Substitutions in a nanobody against a Methylomonas cytoplasmic protein

The target is a cytoplasmic protein from Methylomonas, or possibly one domain of it: MKPEDLQKLVTLPMPYGKYKGRVIADLPSHYLNWFAREGFPGGELGRLLALMQEMDHNGLKPLLDPLRQAKLFK

The starting nanobody, numbered sequentially like the target rather than by an antibody scheme, is: QVQLVESGGGLVQAGGSLRLSCAASGFTEDIFIMAWYRQAPGKEREWVAAILTIYDITRYADSVKGRFTISRDNAKNTVYLQMNSLKPEDTAVYYCNVFSFGSDGGYLRYWGQGTQVTVSA

Predicted starting complex, target first:
């Protein structure tokens, strides 16, 4: 995982499922927790979902709010 | 070997101040989140403050906003918690926690051993 991947938490839409189209950082806690129990998908999507679940579980989600409004990579 | 060492805890009267430090060493990948948590006797561990090191974005739990300030020294992988206007309900063991990037494309979390903060009425 690289620094630019943090921006994807607030930009990358969920590509399938009940919350298709919702950015990863806006997924409900119960959906993230379901992945944690049943297994995250492979690849980049799974790594982003795992990080998002961990941040959400530990009260760190507010750290992402400024990223929604700023372009941090040029 | 990865180590997190907290310091700066102690006994202080209500209204007083303390500054906690957490020195991180032995990391092979960059740390991207540094955070403080606390656990009072008989309670669950709770988040206190965090910093996203890449952008220096800080956030605080509502119970400490305006009283606590998180900061860091980039050169030393050290995070600080300045605690002002302390109250007896701030009494807890304070833990440092970090997220580092993993070499396998994931992330890793590490916890310190904790430092005791006691605020007397």
């Amino acid at each position: 995982m690289k620094p630019e991947d943090l921006q994807k938490l607030v930009t990358l839409p969920m590509p399938y499922g009940k919350y298709k189209g919702r950015v990863i950082a806006d997924l409900p806690s119960h959906y993230l927790n379901w992945f944690a129990r049943e297994g995250f998908p492979g690849g980049e999507l799974g790594r982003l979902l795992a990080l998002m679940q961990e941040m959400d579980h530990n009260g760190l989600k507010p750290l992402l709010d400024p990223l929604r409004q700023a372009k941090l990579f040029k | 070997q990865v180590q997190l060492v907290e310091s700066g805890g102690g006994l202080v009267q209500a209204g007083g101040s303390l500054r906690l430090s957490c020195a991180a060493s032995g990391f092979t990948e960059d740390i991207f989140i540094m955070a403080w948590y606390r656990q009072a006797p008989g309670k669950e561990r709770e988040w206190v403050a965090a910093i996203l090191t890449i952008y220096d974005i800080t956030r605080y739990a509502d119970s400490v906003k305006g009283r606590f300030t998180i900061s860091r020294d980039n050169a030393k992988n050290t995070v600080y918690l300045q605690m002002n206007s302390l109250k007896p309900e701030d009494t807890a063991v304070y833990y440092c926690n970090v997220f580092s990037f993993g070499s396998d494309g994931g992330y890793l979390r590490y916890w310190g051993q904790g430092t005791q903060v006691t605020v007397s009425a």

All structures and outcomes here come from computation, and none reflects a measured affinity.

Step 1 makes Ala50Leu in CDR2 and Phe101Ile in CDR3. Relative to the reference, initially the starting design, they make the predicted interaction much weaker. Binder Ala50 rests against target Leu63, and Phe101 covers target Met1, Lys2 and Pro3. The variant has no reliable pose, so crowding by leucine and loss of the aromatic ring are both only possible causes.

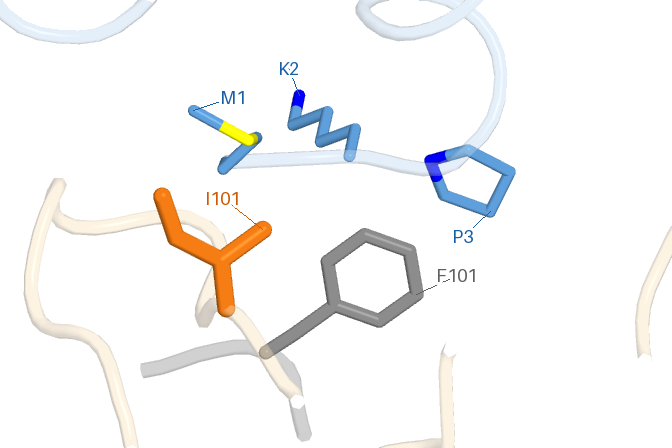
Phe101Ile, laid onto the earlier design's pose, near target Met1, Lys2 and Pro3, with the old side chain gray, the new one orange and target residues blue. Only one of the repeated predictions is pictured each time, with dashes for its possible hydrogen bonds; only those that persist from model to model count as bonds in the text.

Step 2 pairs Ile57Leu in CDR2 with Leu108Arg in CDR3, and the effect on predicted binding is a sharp reduction. Ile57 lies across target Leu63, Pro66 and Leu67, while Leu108 has no consistent contact. The altered branching or the added charge could be responsible, but the variant cannot be placed with confidence.

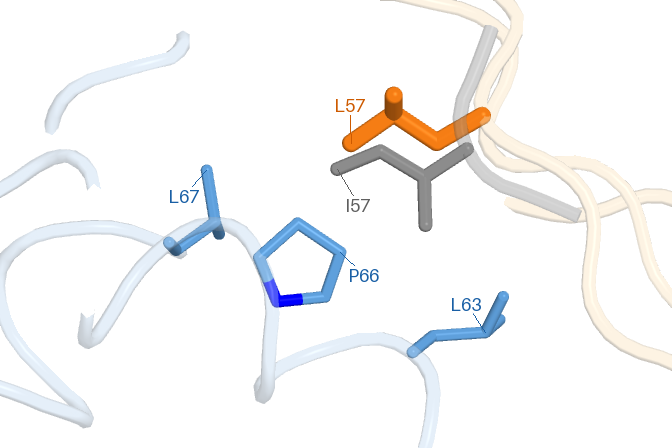
Ile57Leu beside target Leu63, Pro66 and Leu67.

In step 3, Phe32Tyr, engineered into CDR1, loosens modelled binding. The phenylalanine touches target Leu6 and Leu51, whereas tyrosine reaches only Pro3. Binder Leu52 picks up target Leu6, but binder Ile33, Phe99 and Phe101 all lose some packing. A hydroxyl seems poorly suited to this nonpolar spot.

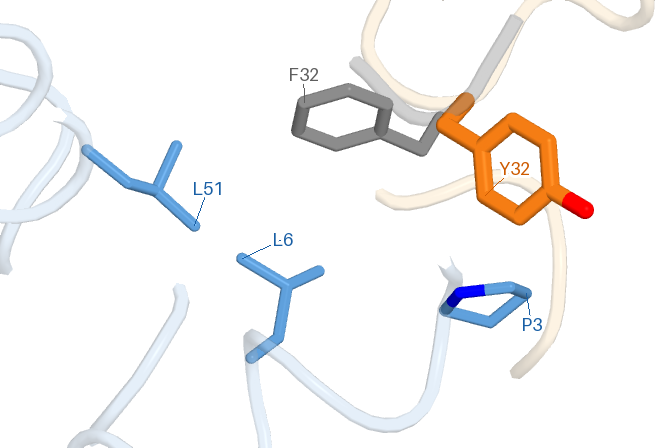
Phe32Tyr with target Pro3, Leu6 and Leu51.

Step 4, Tyr55Ile in CDR2 with Arg109Asp in CDR3, is worth a look because it severely impairs predicted binding. In the reference, Tyr55 leans on target Leu67, and Arg109 forms a salt bridge with target Glu54 and a hydrogen bond with Asn58. Aspartate might repel Glu54, though no dependable pose emerges and the substitutions cannot be separated.

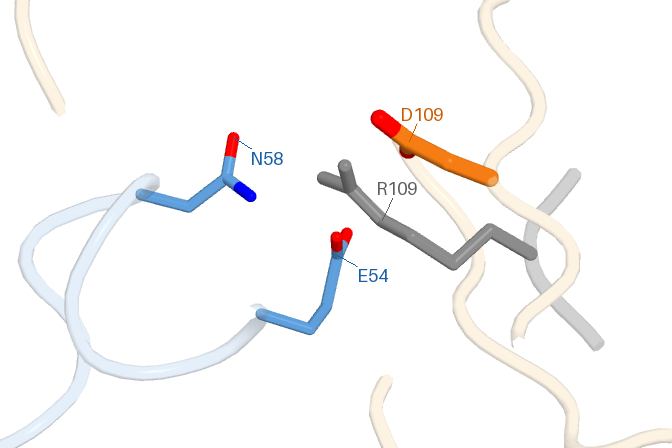
Arg109Asp near target Glu54 and Asn58.

Step 5 makes Gly106Trp in CDR3, and the variant's predicted affinity rises above the reference. The glycine only grazes target Met1 and Arg47, while tryptophan lies against target Gly46, Arg47 and Ala50. Binder Asp30 and Phe32 also reach target Pro3. Covering this stretch of helix with a broad ring apparently outweighs the loss of hydrogen bonds involving backbone atoms at binder Gly105 and Tyr107. This variant becomes the reference.

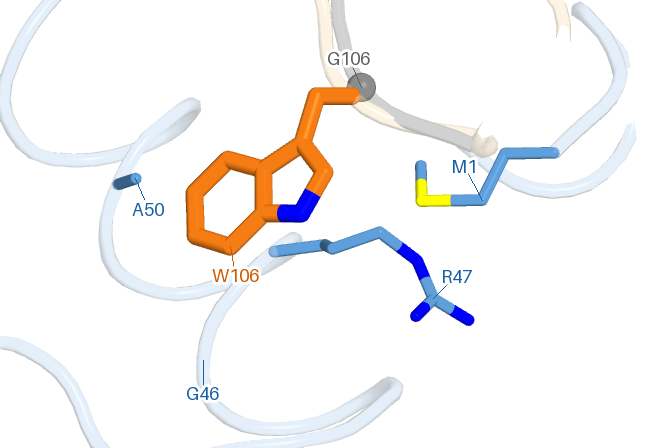
Gly106Trp with target Met1, Gly46, Arg47 and Ala50.

Step 6 introduces Ala50Thr in CDR2 and Asp104Gly in CDR3, a major setback for predicted binding. Binder Ala50 meets target Leu63, and Asp104 only brushes target Arg47. The variant's placement is uncertain. Both larger residues tried at binder position 50 accompany this result, which suggests limited room, although neither is tested alone.

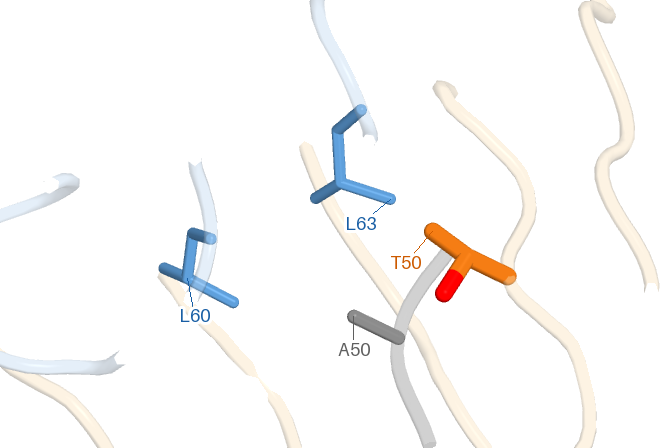
Ala50Thr near target Leu60 and Leu63.

Step 7 combines Asp30Gln and Phe32Tyr in CDR1. Relative to the reference, they make the computed interaction far weaker. Glutamine gives up the aspartate's contact with target Pro3. Tyrosine gains a hydrogen bond to the backbone of target Met1 but again leaves Leu6 and Leu51, and binder Phe101 loses target Lys2 and Pro3. The new polar contact seems a poor exchange for that packing.

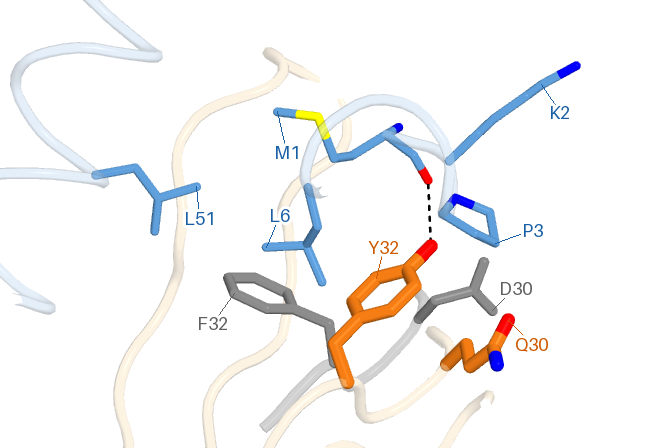
Phe32Tyr and Asp30Gln with target Met1, Lys2, Pro3, Leu6 and Leu51.

Step 8 makes Ile54Val in CDR2 and Gly105Ile in CDR3, and what they do to predicted binding is reduce it greatly. The shorter valine keeps target Pro3 but loses Glu4, while Ile105 presses on target Arg47, which glycine scarcely reaches. Contacts elsewhere move toward target Asn58 and Leu60 and away from Leu51 and Leu67, suggesting a shifted fit that either substitution could cause.

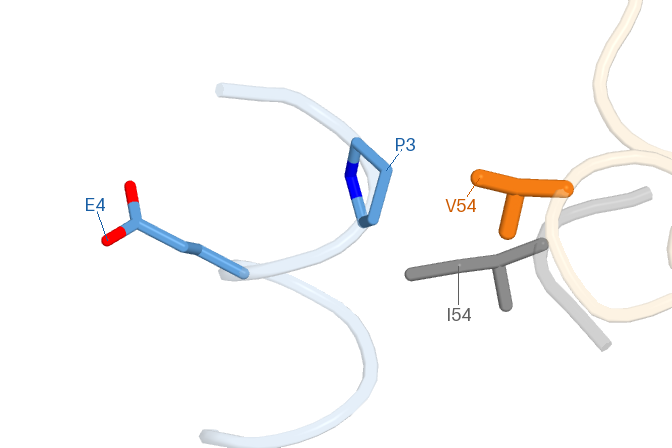
Ile54Val beside target Pro3 and Glu4.

Engineered into the reference in step 9, Ile33Phe in CDR1 and Ile51Tyr in CDR2 loosen modelled binding drastically. Ile33 sits against target Met55 and Leu63, and Ile51 is at the margin of Leu63. Aromatic rings may be too bulky for the interface or for the nanobody's own fold, but there is no trustworthy pose to check.

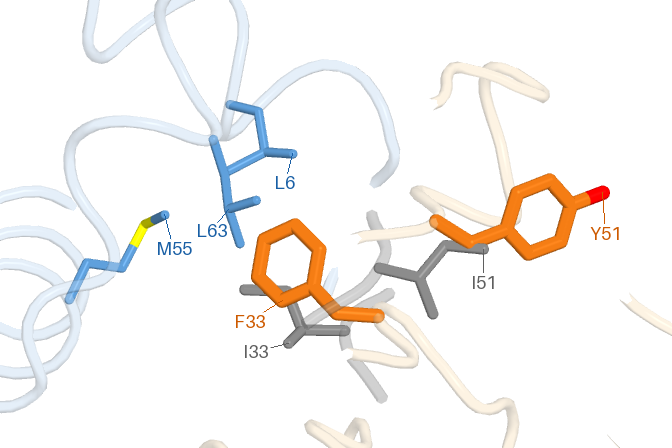
Ile33Phe and Ile51Tyr near target Leu6, Met55 and Leu63.

Step 10, Phe99Met in CDR3, deserves a look because it leaves predicted binding about where it is. Phenylalanine contacts target Leu51, Glu54 and Leu60, which methionine only skims, and framework Tyr37 loses its hydrogen bond to the backbone of target Asn58. The contacts do not explain this tolerance. The reference keeps Phe99.

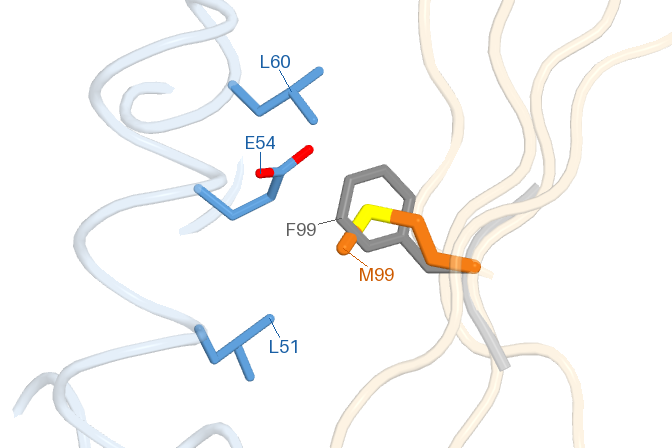
Phe99Met with target Leu51, Glu54 and Leu60.

With Gly105Met in CDR3, step 11, predicted affinity sinks far below the reference. Methionine settles against target Arg47, and its backbone forms hydrogen bonds with Arg47 and Met1, where glycine makes only faint contact. However, binder Asp30 and Phe32 lose target Pro3, and binder Ile54 loses Glu4. A side chain here may reposition the loop at a cost to the wider fit.

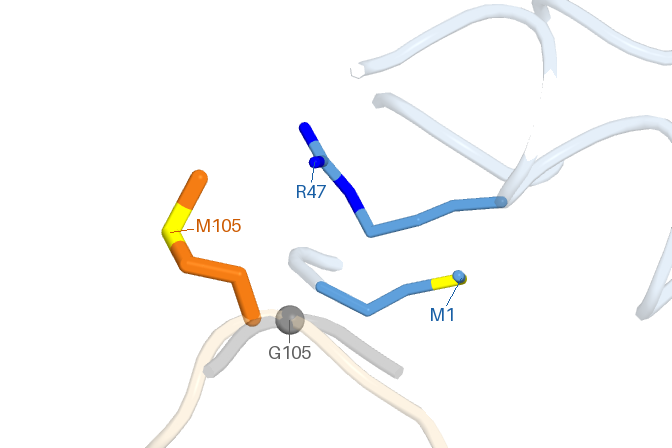
Gly105Met beside target Met1 and Arg47.

Step 12 introduces Tyr55Leu in CDR2 and Arg109Ser in CDR3, an improvement for predicted binding. Leucine largely withdraws from target Leu67. Serine replaces the arginine's salt bridge to target Glu54 with a hydrogen bond and gives up Asn58. Framework Tyr37 now rests on target Asn58, and binder Ile54 and Phe101 reach target Leu6. Smaller side chains may let these neighbours settle, and the salt bridge appears dispensable. Both substitutions enter the reference.

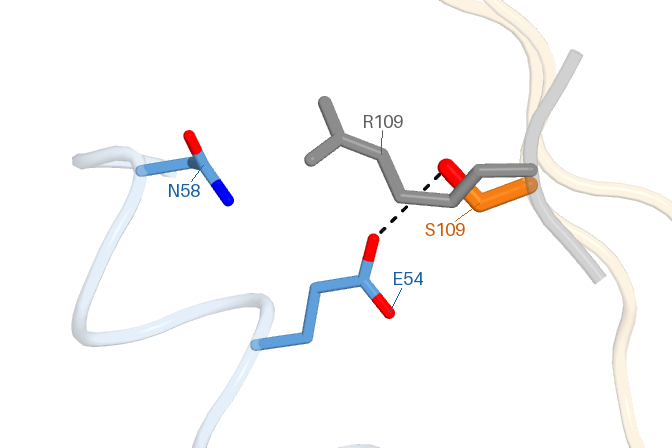
Arg109Ser near target Glu54 and Asn58.

Step 13 makes Asp30Glu in CDR1 and Phe99Tyr in CDR3. Relative to the reference, they make the predicted interaction stronger. The longer glutamate reaches target Pro3, which aspartate no longer holds. Tyrosine hydrogen-bonds to target Glu54 and keeps Leu60, while binder Phe101 takes over the contact with target Leu51. The added reach and the hydroxyl are both plausible contributors, and the pair is carried forward.

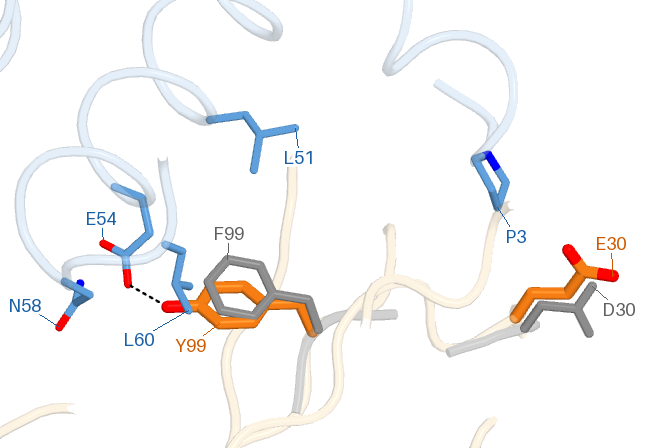
Phe99Tyr and Asp30Glu with target Pro3, Leu51, Glu54, Asn58 and Leu60.

Step 14 is the reversion Leu55Tyr in CDR2, which does essentially nothing to predicted binding. Leucine now touches target Phe73, whereas tyrosine returns to Leu67, so either finds a hydrophobic partner. This hints that Arg109Ser matters more in step 12, although the background has since changed. Leu55 stays.

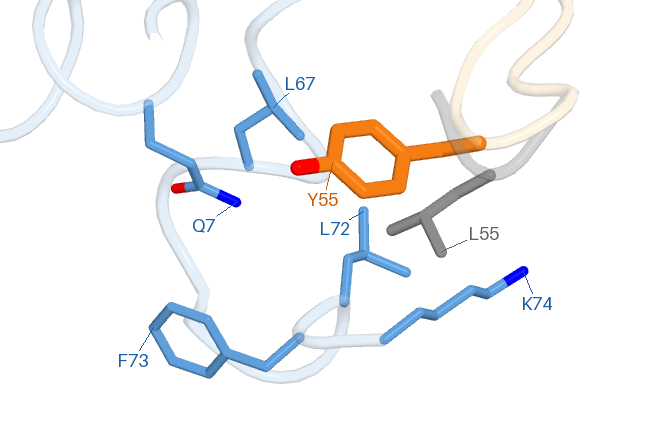
Leu55Tyr near target Gln7, Leu67, Leu72, Phe73 and Lys74.

Engineered into the reference in step 15, Thr58Ile in CDR2 and Tyr107His in CDR3 roughly preserve modelled binding. Binder position 58 makes no lasting contact with either side chain. Histidine, also a polar ring, reproduces the tyrosine's packing on target Ala50, Leu51 and Glu54 and its hydrogen bond to Glu54. Binder Tyr99 switches its hydrogen bond to target Asn58. Neither substitution is kept.

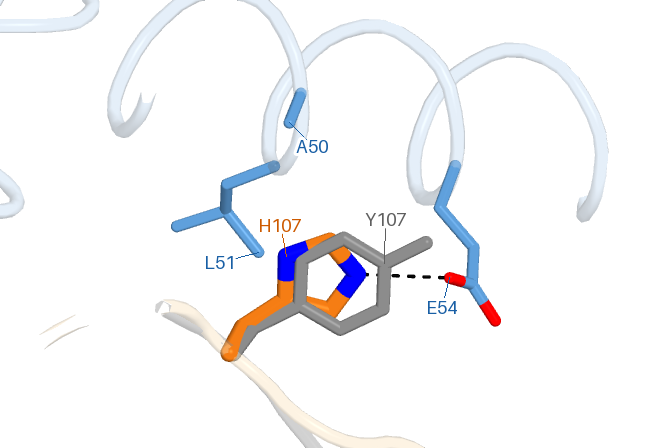
Tyr107His with target Ala50, Leu51 and Glu54.

Step 16, Asp104Leu in CDR3, is worth a look because it impairs predicted binding. Both side chains hardly reach target Arg47, so direct contact explains little. Elsewhere, binder Phe32 loses target Pro3, Phe101 loses target Leu51 and Trp106 loses target Gly46. Aspartate may help shape the loop or offer a loose attraction to Arg47.

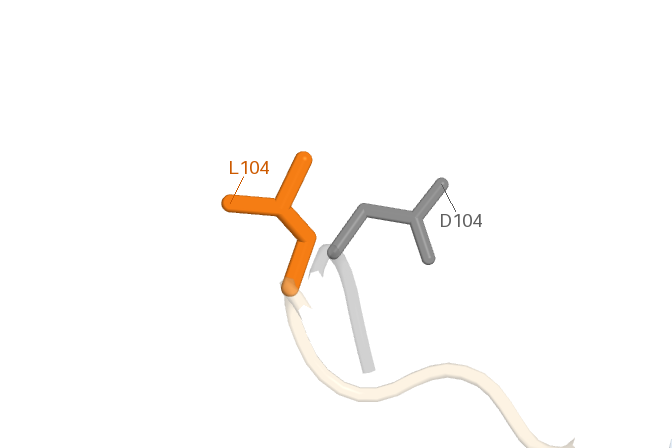
Close-up of Asp104Leu, with no target residue near enough to be drawn.

Step 17 pairs Gly105Asn with Tyr107Phe in CDR3, and predicted affinity falls below the reference. Asparagine adds packing and a backbone hydrogen bond with target Arg47. Phenylalanine keeps the tyrosine's packing but cannot hydrogen-bond to target Glu54. The packing lost in step 16 disappears here too, and either the missing hydroxyl or the loss of glycine could be the cause.

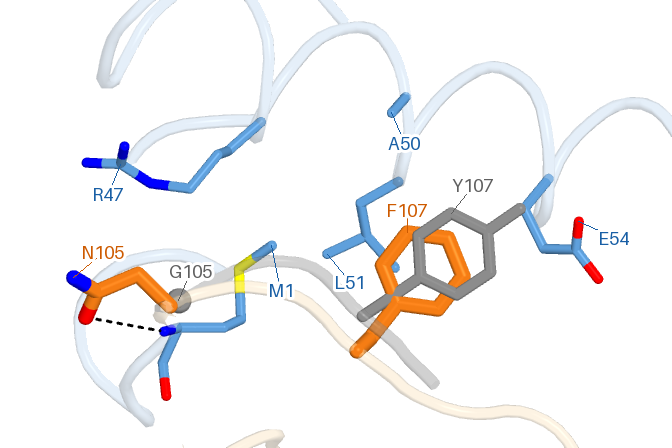
Tyr107Phe and Gly105Asn with target Met1, Arg47, Ala50, Leu51 and Glu54.

Step 18 introduces Leu52Ile in CDR2 and Gly105Glu in CDR3, a setback for predicted binding. Isoleucine keeps target Leu63 but trades Leu67 for Leu6. Glutamate gains a salt bridge with target Arg47, yet binder Phe32, Ile57 and Phe101 lose packing. Every replacement of Gly105 contacts Arg47 and accompanies a decline, which suggests that glycine's small size or backbone freedom is worth more.

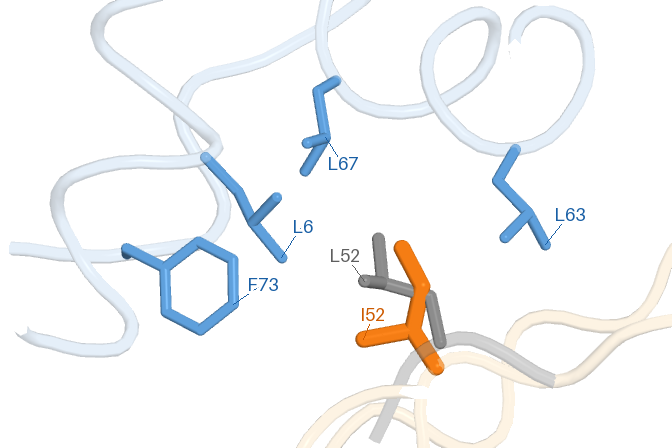
Leu52Ile among target Leu6, Leu63, Leu67 and Phe73.

Step 19 makes Tyr99Met and Ser109His in CDR3. Relative to the reference, they make the computed interaction much weaker. Methionine loses the tyrosine's hydrogen bond to target Glu54 and most of its packing. Histidine touches and hydrogen-bonds to Glu54, which serine now only approaches, and binder Gly105 loses its backbone bond to target Met1. Since methionine is tolerated in place of phenylalanine in step 10, the cost may lie in the lost hydroxyl, the bulkier histidine or both.

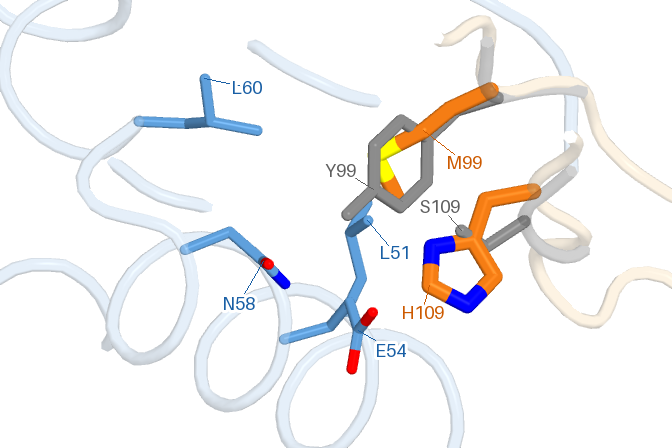
Tyr99Met and Ser109His with target Leu51, Glu54, Asn58 and Leu60.

The best design is that of step 13, carrying Asp30Glu, Tyr55Leu, Phe99Tyr, Gly106Trp and Arg109Ser. Its interface is modelled with confidence, and it is predicted to bind far better than the start. Its sequence is: QVQLVESGGGLVQAGGSLRLSCAASGFTEEIFIMAWYRQAPGKEREWVAAILTILDITRYADSVKGRFTISRDNAKNTVYLQMNSLKPEDTAVYYCNVYSFGSDGWYLSYWGQGTQVTVSA

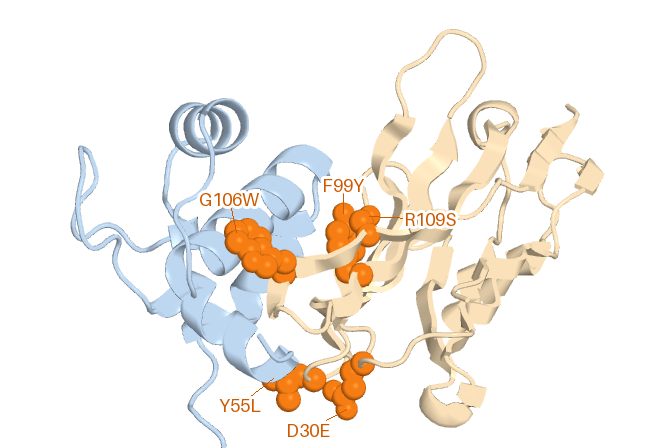
The whole final complex, with the target pale blue, the binder pale orange and the side chains that differ from the start as orange spheres.

Against this target, the predictions favor broad hydrophobic coverage. Binder Phe32 and Phe101 cover target Pro3 and Leu51, with Phe32 and Ile54 also reaching target Leu6. Binder Ile33, Ala50, Leu52, Ile57 and Arg59 surround target Leu63, and framework Tyr37 hydrogen-bonds to the backbone of target Asn58. The clearest single gain is a large aromatic at binder position 106, against target Gly46, Arg47 and Ala50.

Around target Glu54, the predictions favor rings that can donate a hydrogen bond, tyrosine at binder position 99 and tyrosine or histidine at 107, with a small serine at 109. These preferences, like glutamate at binder position 30, rest on paired substitutions. Position 55 accepts leucine or tyrosine.

The predictions disfavor a hydroxyl on binder Phe32, leucine in place of Asp104 and every replacement tried for Gly105. Less certainly, they disfavor extra bulk at binder positions 33, 50 and 51, and aspartate or histidine at 109. A new hydrogen bond or salt bridge does not appear to pay when the surrounding packing is lost.